# Side-chain swaps in a minibinder against a polyketide cyclase

The starting design was a 94-residue helical minibinder, modelled with its second and third helices against a loop-rich surface of a polyketide cyclase from Nocardioidaceae.

Target sequence: MRTFTVLPGRPHTWPGMPPAARTVTEFLSRVRVTGDAAAAEQLMGTSVPAHQHLAERDETVVRTPREYAAHVRDMLEDHGPFRFEVDELLVEQDHVFVRWLQHGRLTTGGPDAPGRPLREAGSAVYHVAHGRIQEYWIQLDRLGDQLQR

Starting binder sequence: MRREAREYVRFALRALEVVSRKTGADPEVLREAVAFAGAKQLRRAERYGLTLERFKLGFYRFLRDNVEILLPDDERLRRFVEELIAEARERLRR

In silico complex, binder last:
Amino acid sequence: MRTFTVLPGRPHTWPGMPPAARTVTEFLSRVRVTGDAAAAEQLMGTSVPAHQHLAERDETVVRTPREYAAHVRDMLEDHGPFRFEVDELLVEQDHVFVRWLQHGRLTTGGPDAPGRPLREAGSAVYHVAHGRIQEYWIQLDRLGDQLQR
Amino acid sequence: MRREAREYVRFALRALEVVSRKTGADPEVLREAVAFAGAKQLRRAERYGLTLERFKLGFYRFLRDNVEILLPDDERLRRFVEELIAEARERLRR
Repeated sequence: MRTFTVLPGRPHTWPGMPPAARTVTEFLSRVRVTGDAAAAEQLMGTSVPAHQHLAERDETVVRTPREYAAHVRDMLEDHGPFRFEVDELLVEQDHVFVRWLQHGRLTTGGPDAPGRPLREAGSAVYHVAHGRIQEYWIQLDRLGDQLQR
Repeated sequence: MRREAREYVRFALRALEVVSRKTGADPEVLREAVAFAGAKQLRRAERYGLTLERFKLGFYRFLRDNVEILLPDDERLRRFVEELIAEARERLRR
């Protein structure tokens, strides 16, 4: 079991870490919490399906690295900055499972309000090939958002 | 970049340097906290026509919120940012 904090620009490393885990930990610190488009182009495949389990439906969205980075920047504008506390990271060959608690901000009360703390549990499985994320499956628990309103 | 935006960016970069020096907080994490605060306050300045002094107050308030997310256990940083808020509020008393 691996626990660590993800902050901007600080990828988690350990001795003997598999290449797939290295790709995912770099992705978390350089793309998922920052929206860095150049990093996304280095760490993601050219067309990446994201299989999203939403409360009322499943949805697959396919993004280029630049589209993904823009999606992250939109999330950061709404709910950033982000700090992830990873509770579990597991590696099986080319697949990496990550389970986390995401900290951010709820935007409430109009343009002049500072917002409230947001805590959101999530997990994803990343398929890595050639040092790049090629496809992933993600689930987010929206309960924290609802309870903090 | 517009002249007003350049002034606000310069202020944010100065604030980053001062806060980093005075608190010893992790400079890469603090830079992110400052960038989010600056970007959000810049959008408000464009929307509402904020003066520089009102920009500074709102910027420090956003900075406080961001450091609470990114560095919640850094009491020295939290206290210093609260002092900056108090100083900015005092300057607006005219």

Along binder helix 2, Val29 lay against target Leu7, Glu32 against target Pro8, and Phe36 against target Leu76 and Pro81. Binder Asn66, Ile69 and Leu70 closed around the same Pro81 from helix 3, with Ile69 also covering the target strand from His103 to Arg105. Binder Asp26 and Arg43 formed salt bridges with target Arg10 and Glu77, respectively.

All structures and outcomes came from computational prediction, not from measurement. Every swap was made in the binder.

## Trial 1: Glu32Gln/Phe36Leu/Gly38Ala/Arg44Asn

Glu32Gln/Phe36Leu/Gly38Ala/Arg44Asn was predicted to improve binding greatly and became the working design. Gln32 stayed against target Pro8 and added a hydrogen bond to the backbone of target Val33, plausibly because an amide can donate one where a carboxylate cannot. The smaller Leu36 still met target Leu76 and Pro81 and also reached Gly80, while binder Leu70 gained target Leu7. Ala38 and Asn44 had little or no contact. No single swap could be credited.

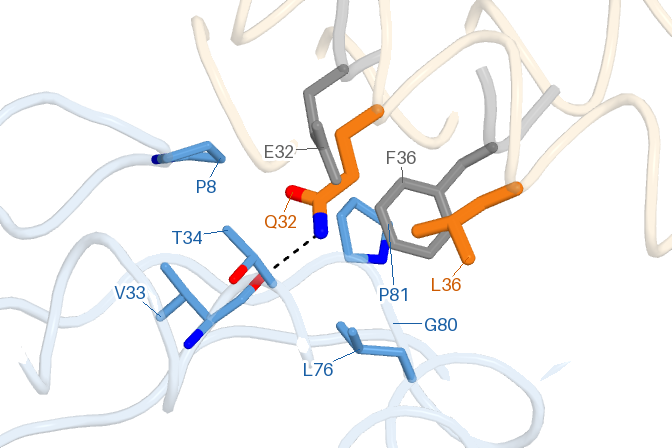
Glu32Gln and Phe36Leu near target Pro8, Val33, Leu76 and Pro81, with old side chains gray, new ones orange and target residues blue. These views use one predicted model apiece and draw its polar contacts as dashes; the text follows the consensus of the predictions, so the two can differ.

## Trial 2: Leu36Met/Arg43Val/Phe62Tyr/Asn66Asp

Leu36Met/Arg43Val/Phe62Tyr/Asn66Asp scored far below the working design. Val43 lost the salt bridge to target Glu77, whereas Met36 kept leucine's partners and Tyr62 only grazed the target. Asp66 gained a salt bridge to target Arg105, but placing a charge against the nonpolar ring of target Pro81 may have carried a cost.

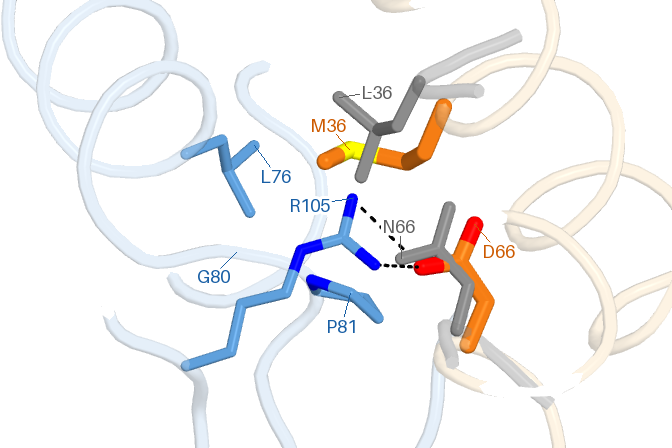
Leu36Met and Asn66Asp beside target Leu76, Gly80, Pro81 and Arg105.

## Trial 3: Val29Phe/Ile69Leu

Predicted affinity decreased sharply with Val29Phe/Ile69Leu. Leu69 lost contact with target His103 and the backbone hydrogen bond to target Arg83. Phe29 extended across target Leu7 and Pro8, and binder Gln32 no longer rested on that proline. The bulky ring may have crowded its neighbour while leucine fitted the target strands less closely.

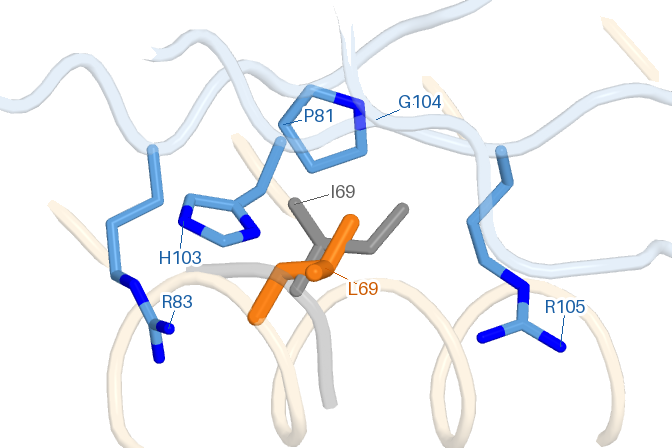
Ile69Leu among target Pro81, Arg83, His103 and Arg105.

## Trial 4: Asp26Glu/Val29Ser/Arg61Phe/Leu70Met

Asp26Glu/Val29Ser/Arg61Phe/Leu70Met was predicted to be severely damaging. The variant could not be placed reliably, so its contacts were unknown. The swaps altered both binder residues lying on target Leu7, Val29 and Leu70, as well as the salt-bridge partners of target Arg10 and Asp112.

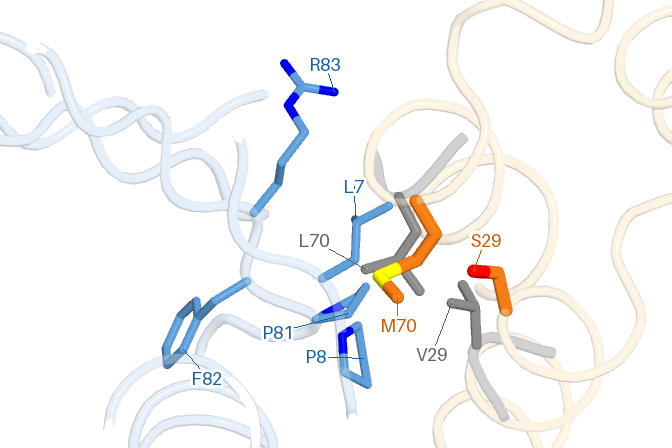
Leu70Met and Val29Ser near target Leu7, Pro8 and Pro81.

## Trial 5: Gln32Pro/Arg61Val/Asn66Tyr/Ile69Val

Gln32Pro/Arg61Val/Asn66Tyr/Ile69Val was predicted to impair binding greatly. Pro32 gave up the hydrogen bond to target Val33 and Val61 the salt bridge to target Asp112, while Tyr66 and Val69 retained the earlier contacts. Proline lacks a backbone amide hydrogen and may also have distorted helix 2.

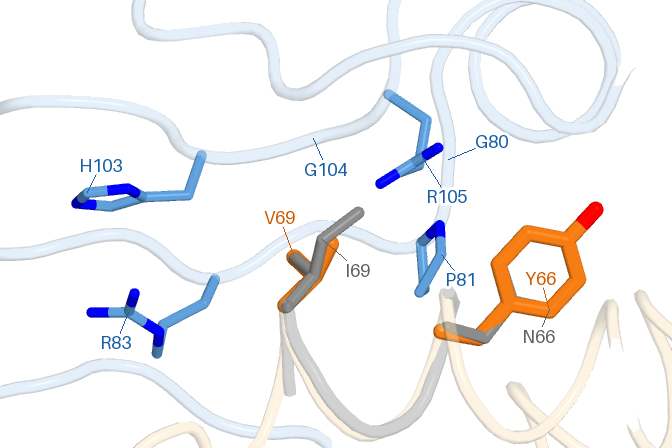
Ile69Val and Asn66Tyr with target Pro81, Arg83, His103 and Arg105.

## Trial 6: Leu36Lys/Arg61Glu

With Leu36Lys/Arg61Glu, predicted affinity decreased steeply. No dependable arrangement of the complex emerged. Lysine brought a charge to the position facing nonpolar target Leu76 and Pro81, and glutamate reversed the charge facing target Asp112. Either could have contributed.

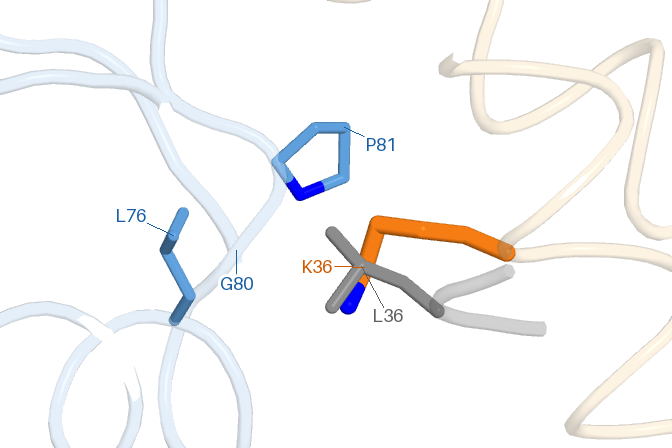
Leu36Lys beside target Leu76, Gly80 and Pro81.

## Trial 7: Arg43Gln/Arg61Gln

Arg43Gln/Arg61Gln was predicted to be tolerated, scoring about level with the working design, and was not carried forward. Gln43 replaced the salt bridge to target Glu77 with a hydrogen bond, and Gln61 let go of target Asp112. Neither salt bridge therefore appeared essential.

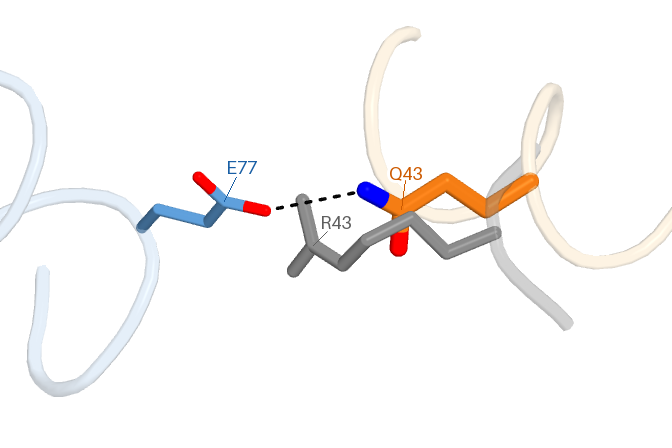
Arg43Gln next to target Glu77.

## Trial 8: Asp26Ile/Leu36Gln/Arg43Gln/Leu70Asn

Asp26Ile/Leu36Gln/Arg43Gln/Leu70Asn scored far below the working design, and its position on the target was uncertain. Because Arg43Gln had been tolerated in trial 7, the other swaps were the likelier causes. They put polar amides in place of two leucines flanking target Pro81 and removed the acidic partner of target Arg10.

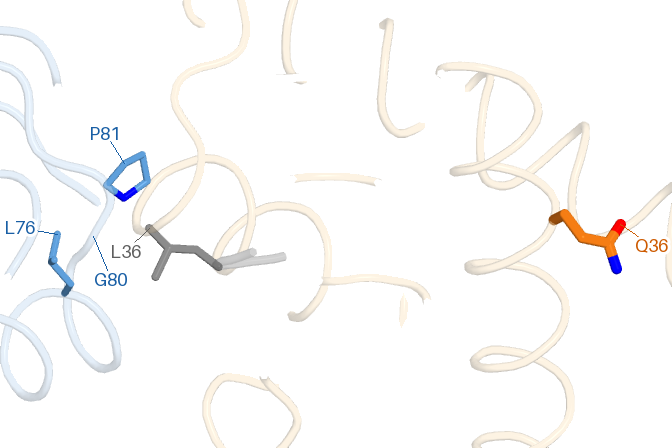
Leu36Gln, overlaid on the earlier design's pose, near target Leu76, Gly80 and Pro81.

## Trial 9: Arg61Ala/Phe62Glu

Predicted affinity increased with Arg61Ala/Phe62Glu, and both swaps entered the working design. Phe62 had only brushed target Pro111, whereas Glu62 formed a salt bridge with target Arg105. Ala61 exchanged the bridge to target Asp112 for packing against target Gly110 and Pro111.

Binder Leu57 also reached target Pro111, and binder Arg64 hydrogen-bonded to the backbone of target Gly110 and Ala113. The short alanine may have let this loop settle against helix 3, although its effect was not separated from that of the glutamate.

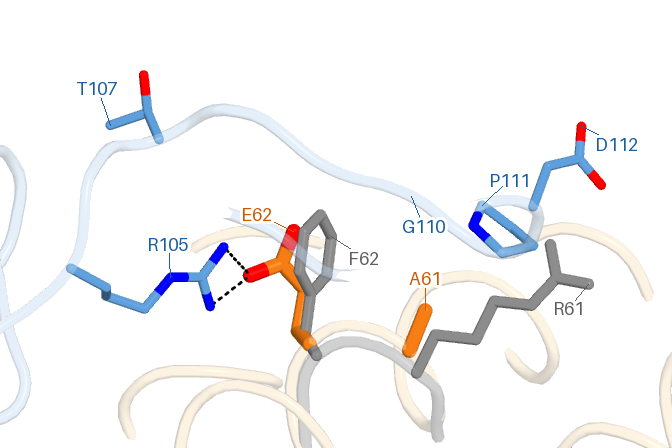
Arg61Ala and Phe62Glu with target Arg105, Gly110, Pro111 and Asp112.

## Trial 10: Arg64Gln/Leu70Arg

Arg64Gln/Leu70Arg was predicted to be highly damaging relative to the new working design, and gave no trustworthy model of the complex. Binder Arg64 had held the target loop at Gly110, Ala113 and Pro114, which a shorter glutamine might not manage. Arg70 introduced a long, charged side chain where leucine had joined nonpolar target Leu7 and Pro81.

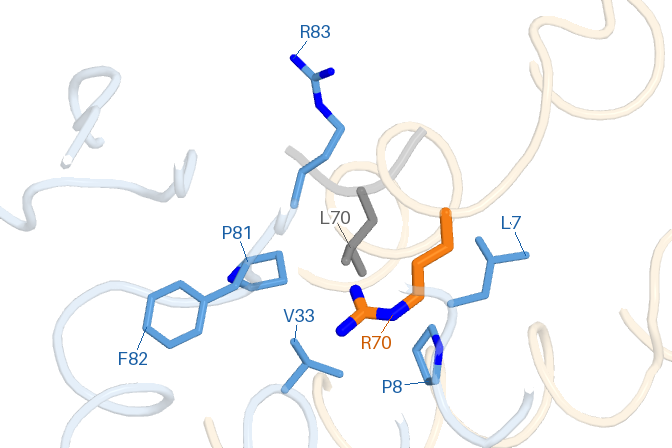
Leu70Arg near target Leu7, Pro8, Val33 and Pro81.

## Trial 11: Glu28Leu/Gln32Lys/Arg64Met/Leu70Met

A large decrease in predicted affinity followed Glu28Leu/Gln32Lys/Arg64Met/Leu70Met. The binder's placement was unresolved. Glu28 had been peripheral, but Gln32 and Arg64 had both hydrogen-bonded to the target backbone, a role the Met64 side chain could not fill. Leu70Met had also featured in trial 4, though in neither case alone.

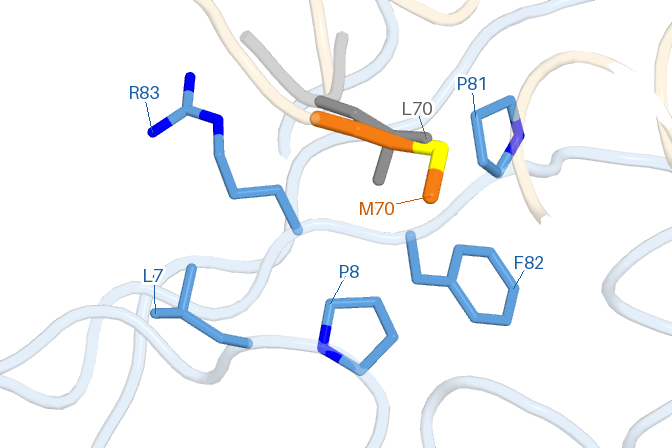
Leu70Met beside target Leu7, Pro8 and Pro81.

## Trial 12: Glu28Phe/Leu36Ile/Leu57Thr/Ile69Leu

Glu28Phe/Leu36Ile/Leu57Thr/Ile69Leu scored below the working design. Leu69 touched target Arg83 but again lacked the backbone hydrogen bond, and it lost target Pro117. Thr57 left target Pro111, binder Ala61 came away from the same loop, and binder Arg64 lost its bond to target Gly110. Ile36 kept the nonpolar contacts. New interactions, including Phe28 on target Arg10 and a bridge from binder Arg43 to target Asp78, apparently did not compensate.

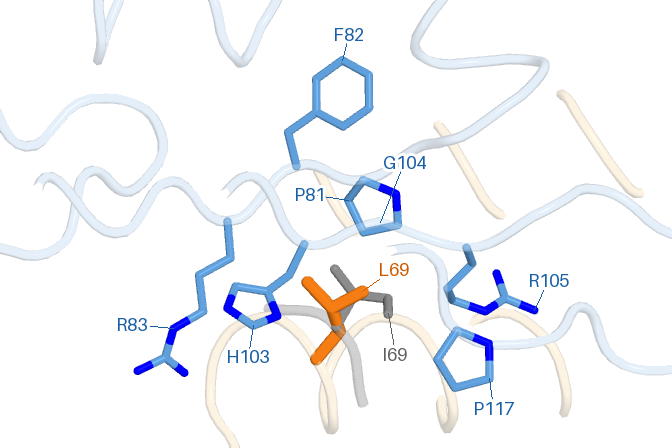
Ile69Leu among target Pro81, Arg83, His103, Arg105 and Pro117.

## Trial 13: Val29Gly/Lys40Arg/Arg43Gln/Ile69Thr

Val29Gly/Lys40Arg/Arg43Gln/Ile69Thr was predicted to impair binding severely. The smaller, more polar Thr69 lost target Arg105, Pro117 and the backbone bond to Arg83. Gly29 and binder Leu70 both left target Leu7, and Gln43 scarcely reached target Glu77. Arg40 found backbone hydrogen bonds at target Leu76 and Gly80, but the lost packing probably outweighed them.

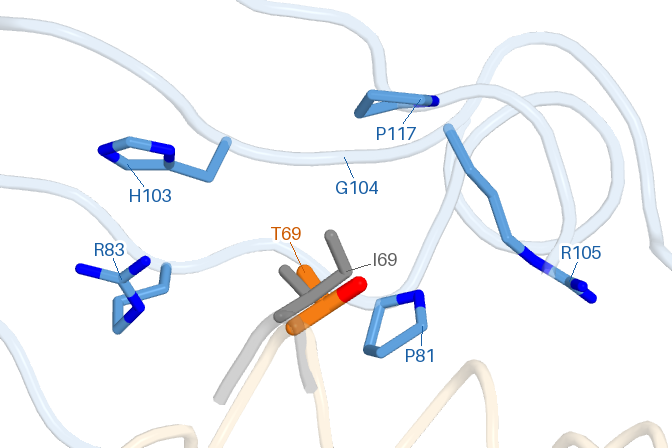
Ile69Thr with target Pro81, Arg83, Arg105 and Pro117.

## Trial 14: Asp26Arg/Glu28Arg/Glu62Arg/Asp65Tyr

Replacing four acidic residues through Asp26Arg/Glu28Arg/Glu62Arg/Asp65Tyr greatly decreased predicted affinity. Arg26 and Arg62 now faced like charges at target Arg10 and Arg105, respectively, where there had been salt bridges. Tyr65 still lay on target Arg105 and Pro114 but offered no charge pairing, and Arg28 remained peripheral. Electrostatic repulsion was a likely explanation.

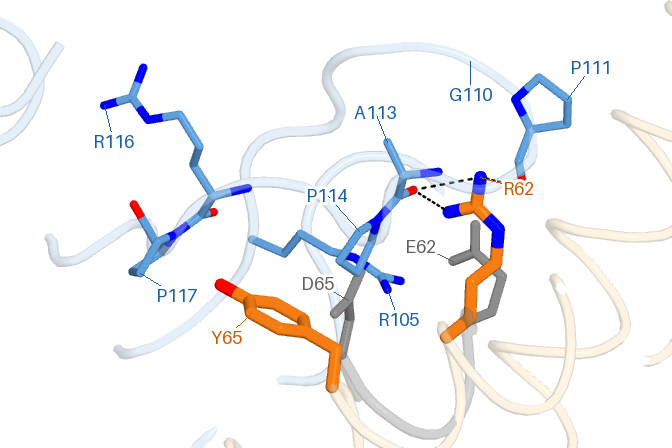
Asp65Tyr and Glu62Arg near target Arg105, Pro111, Pro114 and Arg116.

## Trial 15: Leu36Phe/Ala61Met/Leu70Gln/Ile85Leu

Leu36Phe/Ala61Met/Leu70Gln/Ile85Leu scored far below the working design. Met61 met target Pro114 instead of Gly110 and Pro111, and the loop contacts that binder Leu57 and Arg64 had gained in trial 9 disappeared. This was consistent with a longer side chain holding the loop away. Gln70 also lost target Leu7, whereas Phe36 kept leucine's partners and Leu85 made no stable contact.

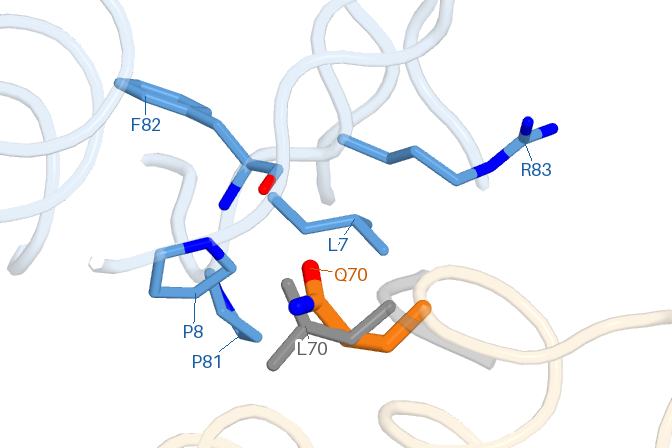
Leu70Gln beside target Leu7, Pro8 and Pro81.

## Trial 16: Gln32Glu/Lys40Glu/Arg64His/Ile69Gln

Gln32Glu/Lys40Glu/Arg64His/Ile69Gln was predicted to be strongly damaging. The modelled complex was too uncertain to show why. All four replaced residues had made hydrogen bonds to the target, at Val33, Thr107, the Gly110 loop and Arg83, and glutamine was probably a poor substitute for the nonpolar packing of binder Ile69.

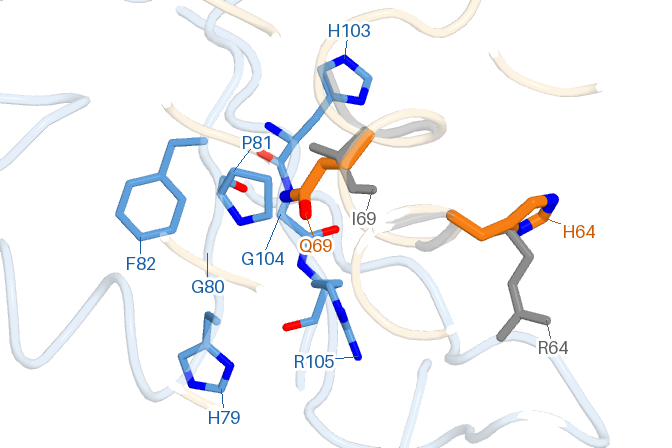
Ile69Gln and Arg64His, overlaid on the earlier design's pose, with target Pro81, His103 and Arg105.

## Trial 17: Arg43Ile/Arg64His/Ile69Thr/Arg89Val

Predicted affinity decreased markedly with Arg43Ile/Arg64His/Ile69Thr/Arg89Val, and no reliable placement was found. The swaps removed arginines that had engaged target Glu77 and the target loop from Gly110 to Pro114. Thr69 may have compounded this, having covered less of the target in trial 13.

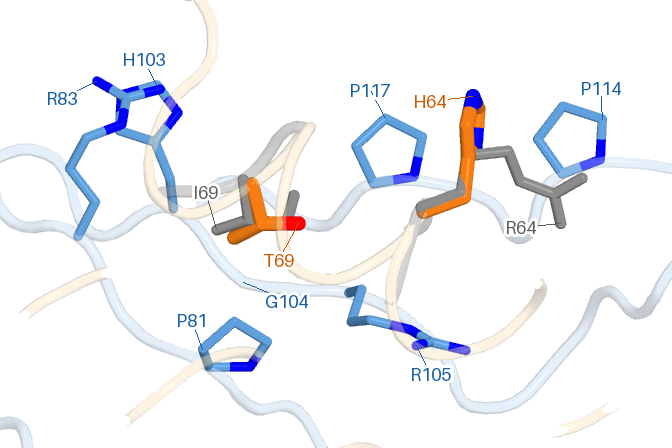
Ile69Thr and Arg64His, overlaid on the earlier design's pose, with target Pro81, Arg105, Pro114 and Pro117.

## The final design

The best design came from trial 9 and carried Glu32Gln/Phe36Leu/Gly38Ala/Arg44Asn/Arg61Ala/Phe62Glu. It scored far above the starting design, and its interface was predicted with confidence.

Final binder sequence: MRREAREYVRFALRALEVVSRKTGADPEVLRQAVALAAAKQLRNAERYGLTLERFKLGFYAELRDNVEILLPDDERLRRFVEELIAEARERLRR

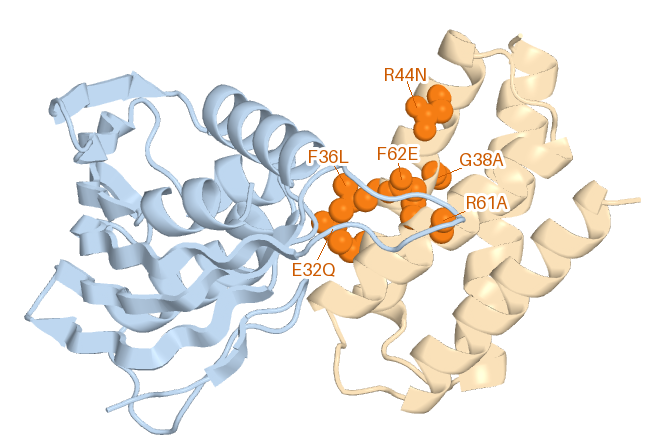
The whole final complex, with the target pale blue, the binder pale orange and side chains that differ from the start as orange spheres.

## What the predictions favored

The predictions favored an aliphatic core around target Pro81, Leu76 and Leu7, supplied by binder Val29, Leu36, Ile69 and Leu70. Every variant that replaced one of these scored below the working design, even when the replacement was conservative, although other swaps were always present.

Around that core, they favored acidic residues at binder positions 26, 62 and 65, facing target Arg10 and Arg105, and glutamine at position 32 to bond with the target backbone. The target loop from Gly110 to Pro114 was best matched by a small binder Ala61, supported by Leu57, Arg64 and Arg89. Binder position 43 appeared more permissive, accepting glutamine in one pairing.

The changes to avoid, each inferred from combined swaps, were polar, charged or bulky aromatic residues in the core, positive charge at binder positions 26 and 62, a long side chain at 61, proline within helix 2, and the loss of Arg64.